# A minibinder against an Actinomycetes HNH endonuclease

Target, HNH endonuclease from Actinomycetes: MVWCGWRCVEYVDDGVRNWHGAVRNPRIRRRFWARCVPDLGSGCVVWTGAISGRGHGRFWVGQGWVVIAHRYAWALTHDQIPPAMIAHRCDNPICQNPDHLVASSPRENAMDWVHRRDTIGSPLRDVRGAHGRAIAIRQAVREGRDLTAVLAEGISDADRRQIPLW

Starting binder: MSKDSLYYLTEDERYDLVDDIDDLYWRFKVKGDKKTAKELAKLIKEVMSAPLKSALPYFRSRIEEFRRRR

Predicted structure:
């Protein structure tokens, strides 16, 4: 089970795989970073490869092994097997920037989920859904568009009317 | 490069193809198009079977066909 700072609905079994071999292999590292594009405005490092149904990057490590991309980014940076739960402080589920990745406890993840459910503009309130939001972010980076504008497009009309004008 | 890289798709070529196919797989799976998703899963298996380098245009053509589907 993997966690990204809001409701965990995606499962990947990483328990018997050679994480150290994968993160210490320069060819695998080069292939990983080749699918990443920095976004200067946000500081995010956006995944341009395959995107899962729940809006996370999918990275084919080798020999049929597929991982959640930000778990590889974390493991590479720390030279460690990734913890069960890794959150994005940036709320961009396809961000691979290690500075935006935080090891998280089940309690912290549950509290983050409750807060984001009620926060206008959060990933959980995006009208495009998790997959559609992630696709839109990737497309914006490919087109050089401002991510702030792309994220604002996911706010419902009802939510927009609740934003103070003060 | 090994002598086999003259005849078979290299590992890098296979993973580039697989990444494109996997992205398409999830697009159609999210739409609920199980038939198209099953075709894409089969195509991943074909790419992973170490096909001849001469199959590269076939795989690229198949990917473009799926990209044009709605």
């Amino acid at each position: 089970m993997v966690w990204c700072g809001w409701r965990c609905v995606e499962y990947v079994d990483d328990g018997v795989r050679n994480w150290h071999g994968a993160v210490r292999n320069p060819r695998i590292r080069r292939r990983f970073w080749a699918r990443c594009v920095p976004d200067l405005g946000s500081g995010c490092v956006v995944w341009t490869g395959a995107i899962s149904g729940r809006g996370h990057g999918r990275f084919w490590v080798g020999q049929g092994w597929v991982v959640i991309a930000h778990r590889y980014a974390w493991a590479l940076t720390h030279d460690q097997i990734p913890p069960a739960m890794i959150a994005h402080r940036c709320d961009n589920p396809i961000c691979q920037n290690p500075d935006h990745l935080v090891a998280s406890s089940p309690r912290e993840n549950a509290m983050d989920w409750v807060h984001r459910r009620d926060t206008i503009g959060s990933p959980l309130r995006d009208v495009r859904g998790a997959h559609g939001r992630a696709i839109a972010i990737r497309q914006a980076v490919r087109e050089g568009r401002d991510l702030t504008a792309v994220l604002a497009e996911g706010i419902s009309d009802a939510d927009r009317r609740q934003i103070p004008l003060w | 490069m090994s002598k086999d890289s003259l005849y078979y798709l290299t590992e890098d070529e296979r993973y580039d193809l697989v990444d494109d196919i996997d992205d398409l797989y999830w697009r159609f799976k999210v739409k609920g198009d199980k038939k198209t998703a099953k075709e894409l899963a089969k195509l991943i298996k074909e790419v992973m079977s170490a096909p001849l380098k001469s199959a590269l245009p076939y795989f690229r053509s198949r990917i473009e066909e799926f990209r044009r589907r709605r």

All structures and changes in binding were predicted computationally, and none was confirmed by measurement.

## Around target W60, R58 and R35

Trial 1 made the substitutions E11→K and I44→M, and the binder was predicted to bind the target far worse. Binder E11, in helix 2, had made no steady contact, whereas I44, in helix 3, had rested against target W60. The variant could not be placed reliably on the target. A flexible methionine may have fitted the tryptophan poorly, or the charge reversal may have been unwelcome near an arginine-rich surface. The starting binder remained the parent sequence, the best design so far.

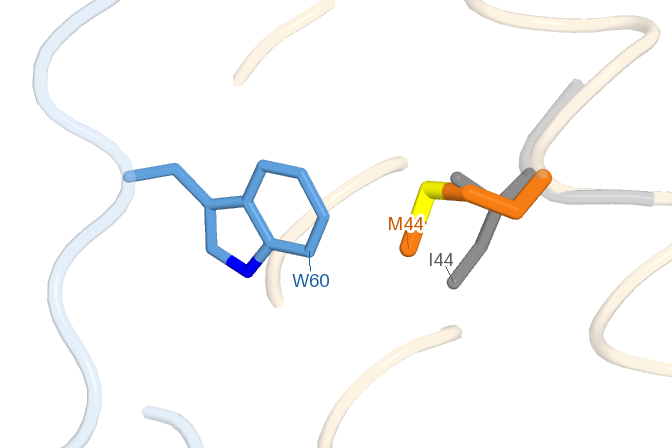
I44→M beside target W60, with the variant laid onto the parent's pose; the old side chain is gray, the new one orange and the target residue blue. The close-ups each come from a single predicted structure, whose polar contacts are dashed; the discussion ignores those that don't recur across predictions.

In trial 2, the predicted outcome of D16→E with D22→N was a large loss of binding. In helix 2, binder D16 had formed a salt bridge with target R35. Binder D22 had sat against target A50, R58 and W60, with a salt bridge to the arginine and a hydrogen bond to the tryptophan. No dependable binding mode emerged, and the pair was dropped. Asparagine lacks aspartate's charge and glutamate reaches one carbon further, so either substitution could have upset a salt bridge.

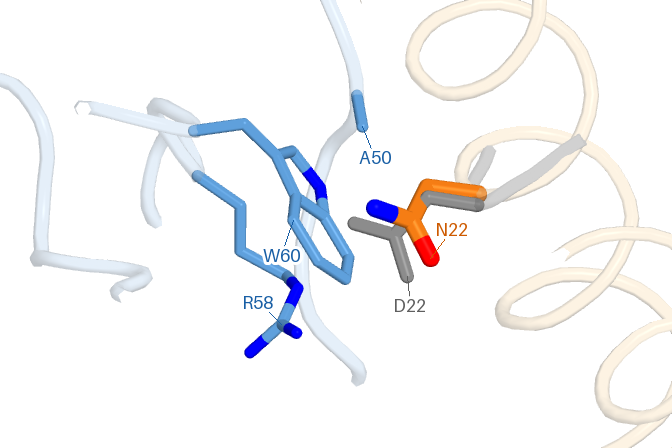
D22→N, overlaid on the parent's pose, with target A50, R58 and W60.

Carrying V18→L and D19→E in trial 3, the binder was expected to attach much less firmly. Binder V18 had leaned on target W60, and its neighbour D19 had paired with target R35. Both substitutions kept the chemistry while lengthening the side chain, yet the variant had no convincing position on the target and was discarded. Shape or reach probably mattered at one or both sites.

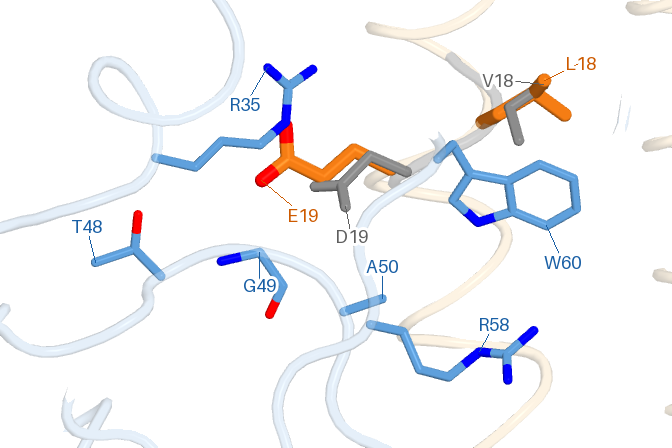
V18→L and D19→E, overlaid on the parent's pose, with target R35, T48, G49, A50, R58 and W60.

Trial 4 tested V18→P alone, which was modelled as a strongly affinity-reducing change and was not kept. The complex became too uncertain to show what replaced the valine's contact with target W60. Proline has no backbone amide hydrogen and tends to bend helices, so it probably disturbed helix 2, which carried most of the binder's contacts.

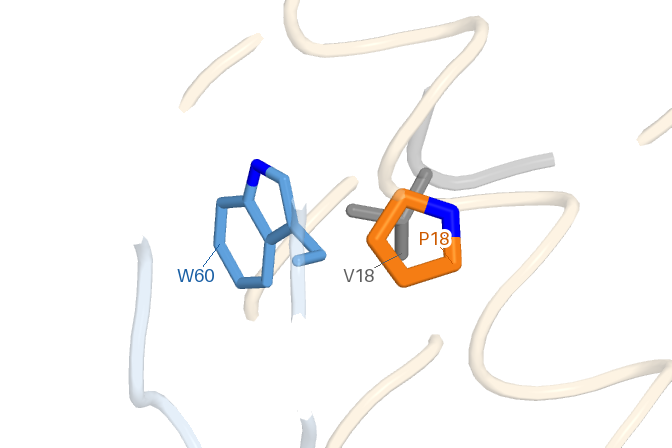
V18→P beside target W60.

Under D22→S in trial 5, interaction with the target was predicted to be heavily disfavoured. The variant found no reliable placement, and the parent sequence stood. This single substitution showed the importance of binder D22 directly. Serine can form hydrogen bonds but is short and neutral, so it could not replace the salt bridge to target R58 and may not have reached W60.

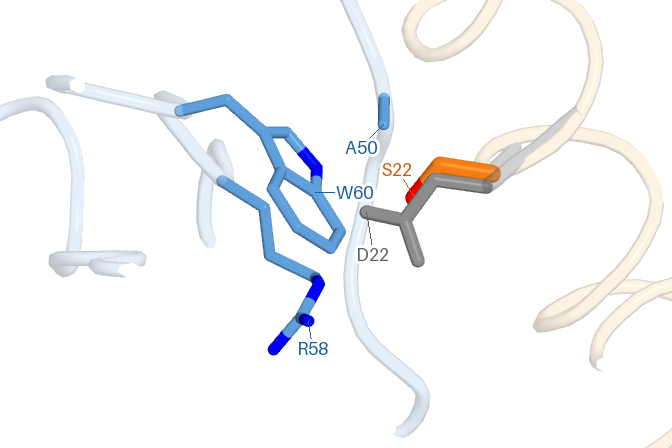
D22→S, overlaid on the parent's pose, with target A50, R58 and W60.

Trial 6 combined V18→I and R27→K, which according to the prediction made the binder better at holding the target. Binder I18 kept the contact with target W60, adding a carbon while retaining valine's branch near the backbone. Binder R27 had lain close to the like charges of target R138 and R142, whereas K27 only grazed target H131. Binder Y15 also gained a hydrogen bond to the backbone of target G64, and binder W26 met target I51. Fuller packing, reduced repulsion or both may have helped, although lysine is still positive. Both substitutions entered the parent sequence.

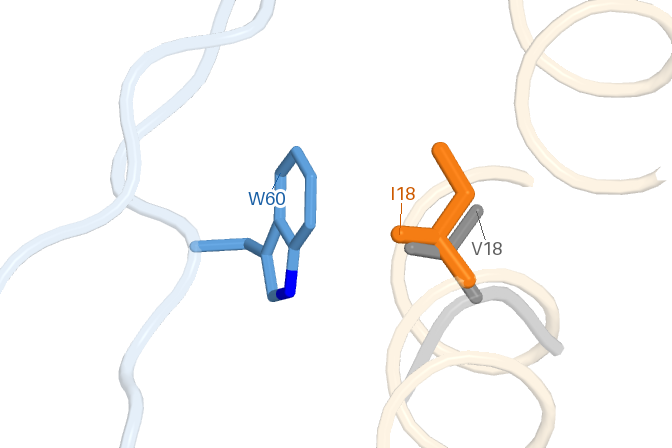
V18→I beside target W60.

Trial 7 introduced D22→F, which was computed to make the binder bind far worse. No trustworthy complex resulted, and D22 was retained. Phenylalanine could supply neither the salt bridge to target R58 nor the hydrogen bond to target W60. With a small polar residue and a large aromatic one both failing, the carboxylate seemed to be what this site needed.

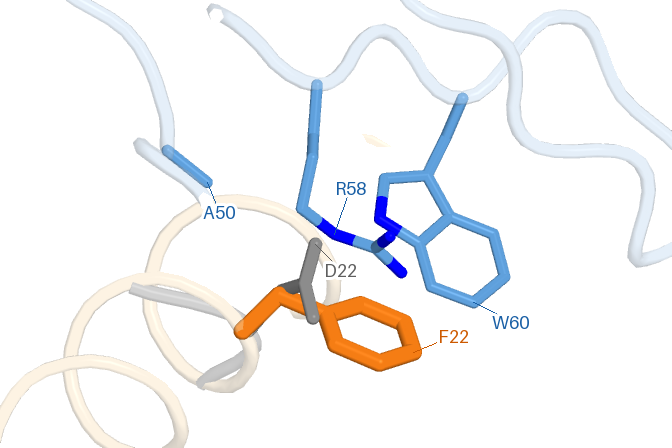
D22→F, overlaid on the parent's pose, with target A50, R58 and W60.

## Target Q63 and the margins of the interface

In trial 8, the predicted outcome of K3→L with M48→Q was a gain in binding. Binder position 3, in helix 1, had no lasting contact before or after. In helix 3, M48 had lain against target W60 and G64, while Q48 instead touched target Q63 and hydrogen-bonded to it. The binder shifted, and its Y15 lost the bond to target G64. Glutamine is about as long as methionine but ends in an amide, a natural partner for another glutamine. That pairing was a plausible cause, though it was not separated from K3→L. Both were carried forward.

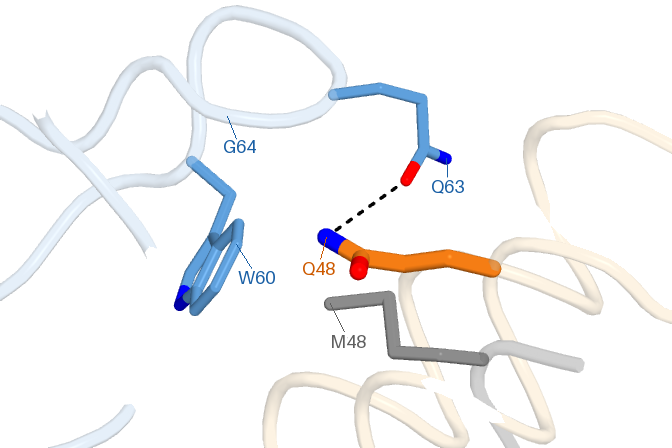
M48→Q with target W60, Q63 and G64.

With Y25→L in trial 9, the binder was expected to attach about as firmly as the parent sequence. Neither side chain at this helix 2 position engaged the target steadily, which may explain the tolerance. Binder V30 picked up a contact with target G53 without evident benefit, and Y25 stayed.

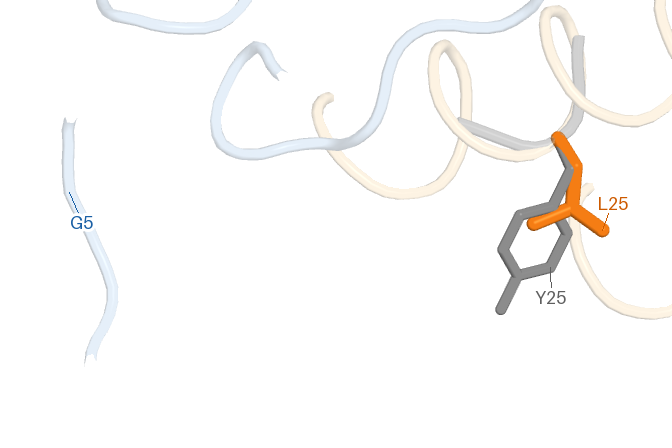
Y25→L with target G5.

Trial 10 placed P51→K in a binder loop, and it was modelled as an affinity-enhancing change. Neither residue held a steady contact with the target. Binder V30 again reached target G53, but that had not helped in trial 9, so the contacts did not explain the gain. Removing proline may have let the loop relax. K51 joined the parent sequence.

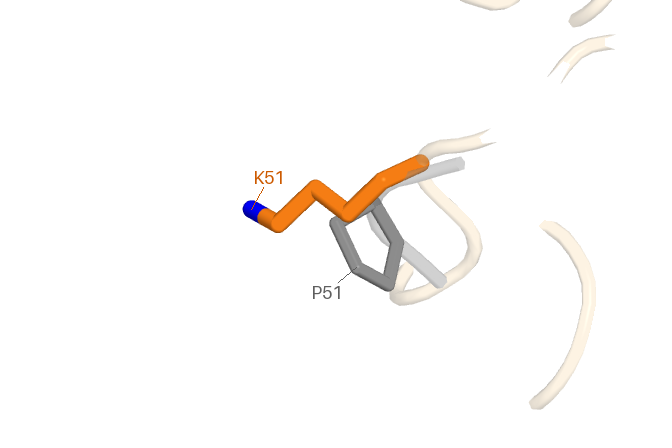
P51→K, with no target residue near enough to be drawn.

Under D12→A and Q48→T in trial 11, interaction was predicted to be strongly disfavoured. Binder D12 had only brushed target R31, while binder Q48 had hydrogen-bonded to target Q63. Neither replacement kept a steady contact, and binder V30 parted from target G53. Threonine was probably too short to reach Q63, although losing a negative charge near the target's arginines could also have contributed. Neither substitution was kept.

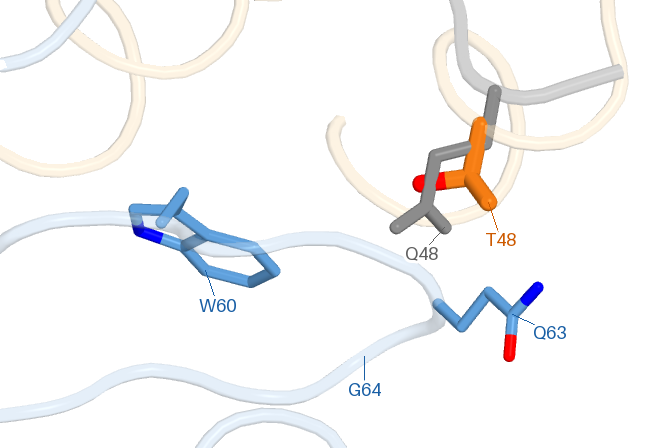
Q48→T with target W60, Q63 and G64.

## Along the contact face of helix 2

Trial 12 tested D23→A, which according to the prediction left the binder worse at holding the target. Binder D23 had touched target A50, hydrogen-bonded to the backbone of I51 and formed a salt bridge with R138. Alanine merely rested against target G49 and A50. The binder moved, bringing its D12 against target R27 and its D16 against target R31, with a backbone hydrogen bond between D16 and target R35. Meanwhile binder D22 lost its packing against target R58, V30 its contact with target G53, and Q48 its hydrogen bond to target Q63. The aspartate's polar contacts appeared to hold the helix in register, and it was retained.

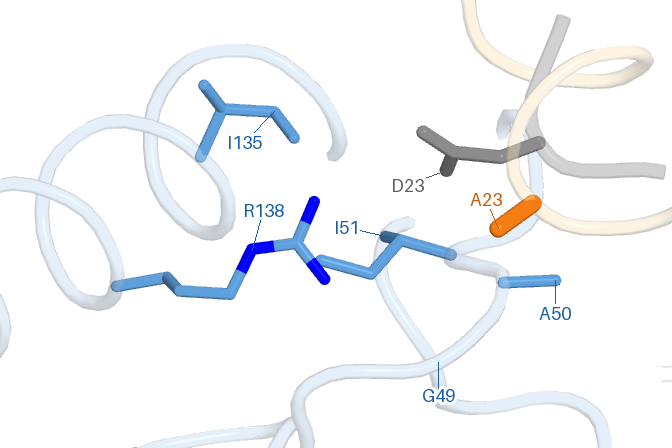
D23→A with target G49, A50, I51, I135 and R138.

Trial 13 paired D19→V with D22→E, and the binder was computed to bind far worse. The variant could not be positioned with confidence and was set aside. Valine removed the charge that binder D19 had offered target R35, while glutamate kept the charge facing target R58 on a longer arm. Position 22 may have needed aspartate's length as well as its charge, but D19→V alone could have accounted for the loss.

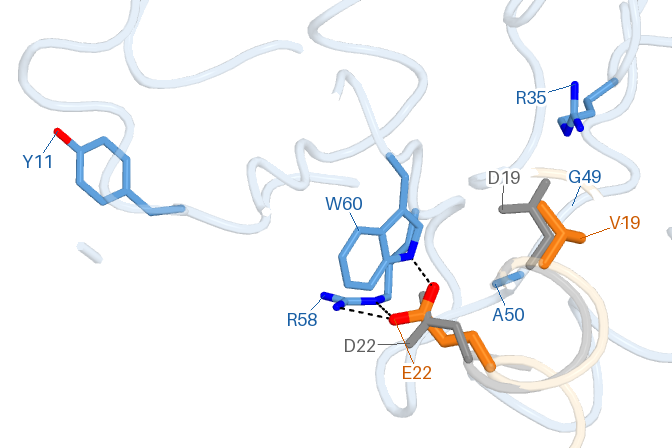
D19→V and D22→E, overlaid on the parent's pose, with target Y11, R35, G49, A50, R58 and W60.

In trial 14, the predicted outcome of R14→Q with K29→R was no real change in binding. Binder Q14 formed a hydrogen bond to target Q63, which R14 had only skimmed, and position 29 had no steady contact either way. The extra bond brought no apparent advantage, perhaps because it merely replaced one with water. The parent sequence was unchanged.

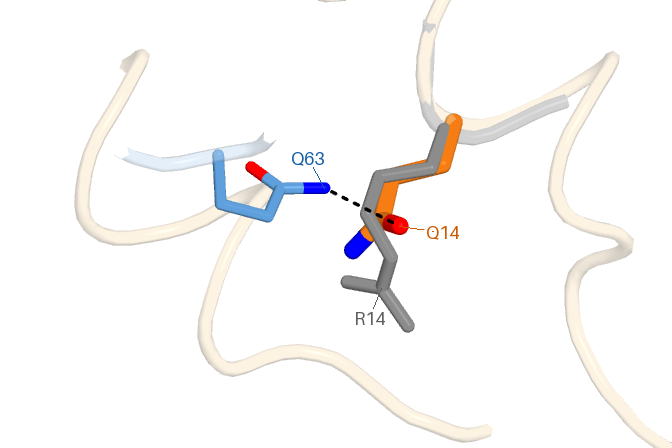
R14→Q beside target Q63.

Carrying R14→V in trial 15, the binder was expected to attach with about equal firmness. Valine, like arginine, made only glancing contact with target Q63, and binder E11 gained a salt bridge with target R27. Charged, polar and nonpolar residues had now fared alike at position 14, suggesting that it contributed little. R14 stayed.

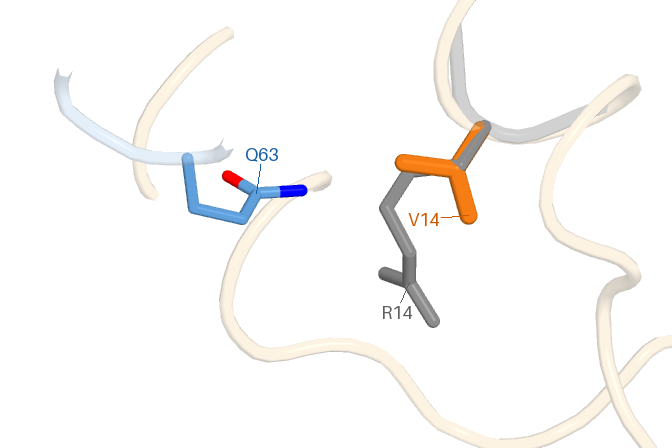
R14→V beside target Q63.

Trial 16 combined Y15→F and D22→F, modelled together as a sharply affinity-reducing change. Binder Y15 had nestled against target R31, W60 and G62 and hydrogen-bonded to the backbone of Q63. Phenylalanine keeps that ring but lacks the hydroxyl. The variant had no dependable binding mode and was dropped. Because D22→F alone had already done similar damage, presumably by removing the polar contacts with target R58 and W60, the value of the hydroxyl remained unknown.

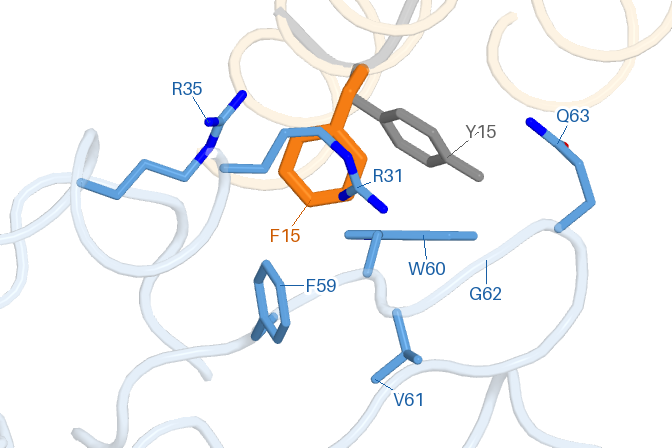
Y15→F, overlaid on the parent's pose, with target R31, R35, F59, W60, V61, G62 and Q63.

## The interface as a whole

The best design came from trial 10 and carried K3→L, V18→I, R27→K, M48→Q and P51→K. It was predicted to bind far better than the starting binder, with a confidently modelled interface.

Final binder: MSLDSLYYLTEDERYDLIDDIDDLYWKFKVKGDKKTAKELAKLIKEVQSAKLKSALPYFRSRIEEFRRRR

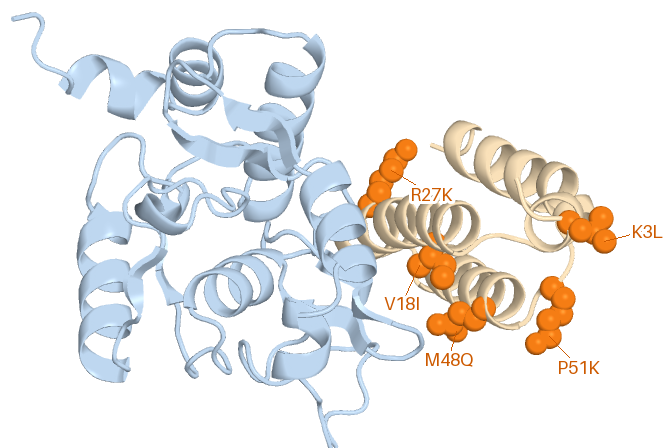
The whole final complex, with the target pale blue, the binder pale orange and the side chains that differ from the start as orange spheres.

The predictions favoured an acidic face on helix 2 set against the target's arginines. The evidence was clearest for binder D22, which engaged target R58 and W60, and binder D23, which engaged target R138 and the I51 backbone. Binder D16 and D19 paired with target R35, though each was changed only alongside another substitution.

Around target W60, the favoured design placed binder Y15, I18 and I44, an aromatic ring and two branched hydrophobic side chains, with Q48 offering an amide to target Q63. Binder W26 and V30, never varied, covered target S52, G53, R58 and H131 between them. Lysine was preferred to proline at binder position 51 for reasons the contacts left unclear, while positions 14, 25 and 29 tolerated the substitutions tried.

The predictions argued against removing the carboxylate at binder position 22 or 23 and against proline at 18. More tentatively, since the evidence came from paired substitutions, they disfavoured lengthening the interface aspartates, shortening Q48 and leaving a binder arginine beside target R138 and R142.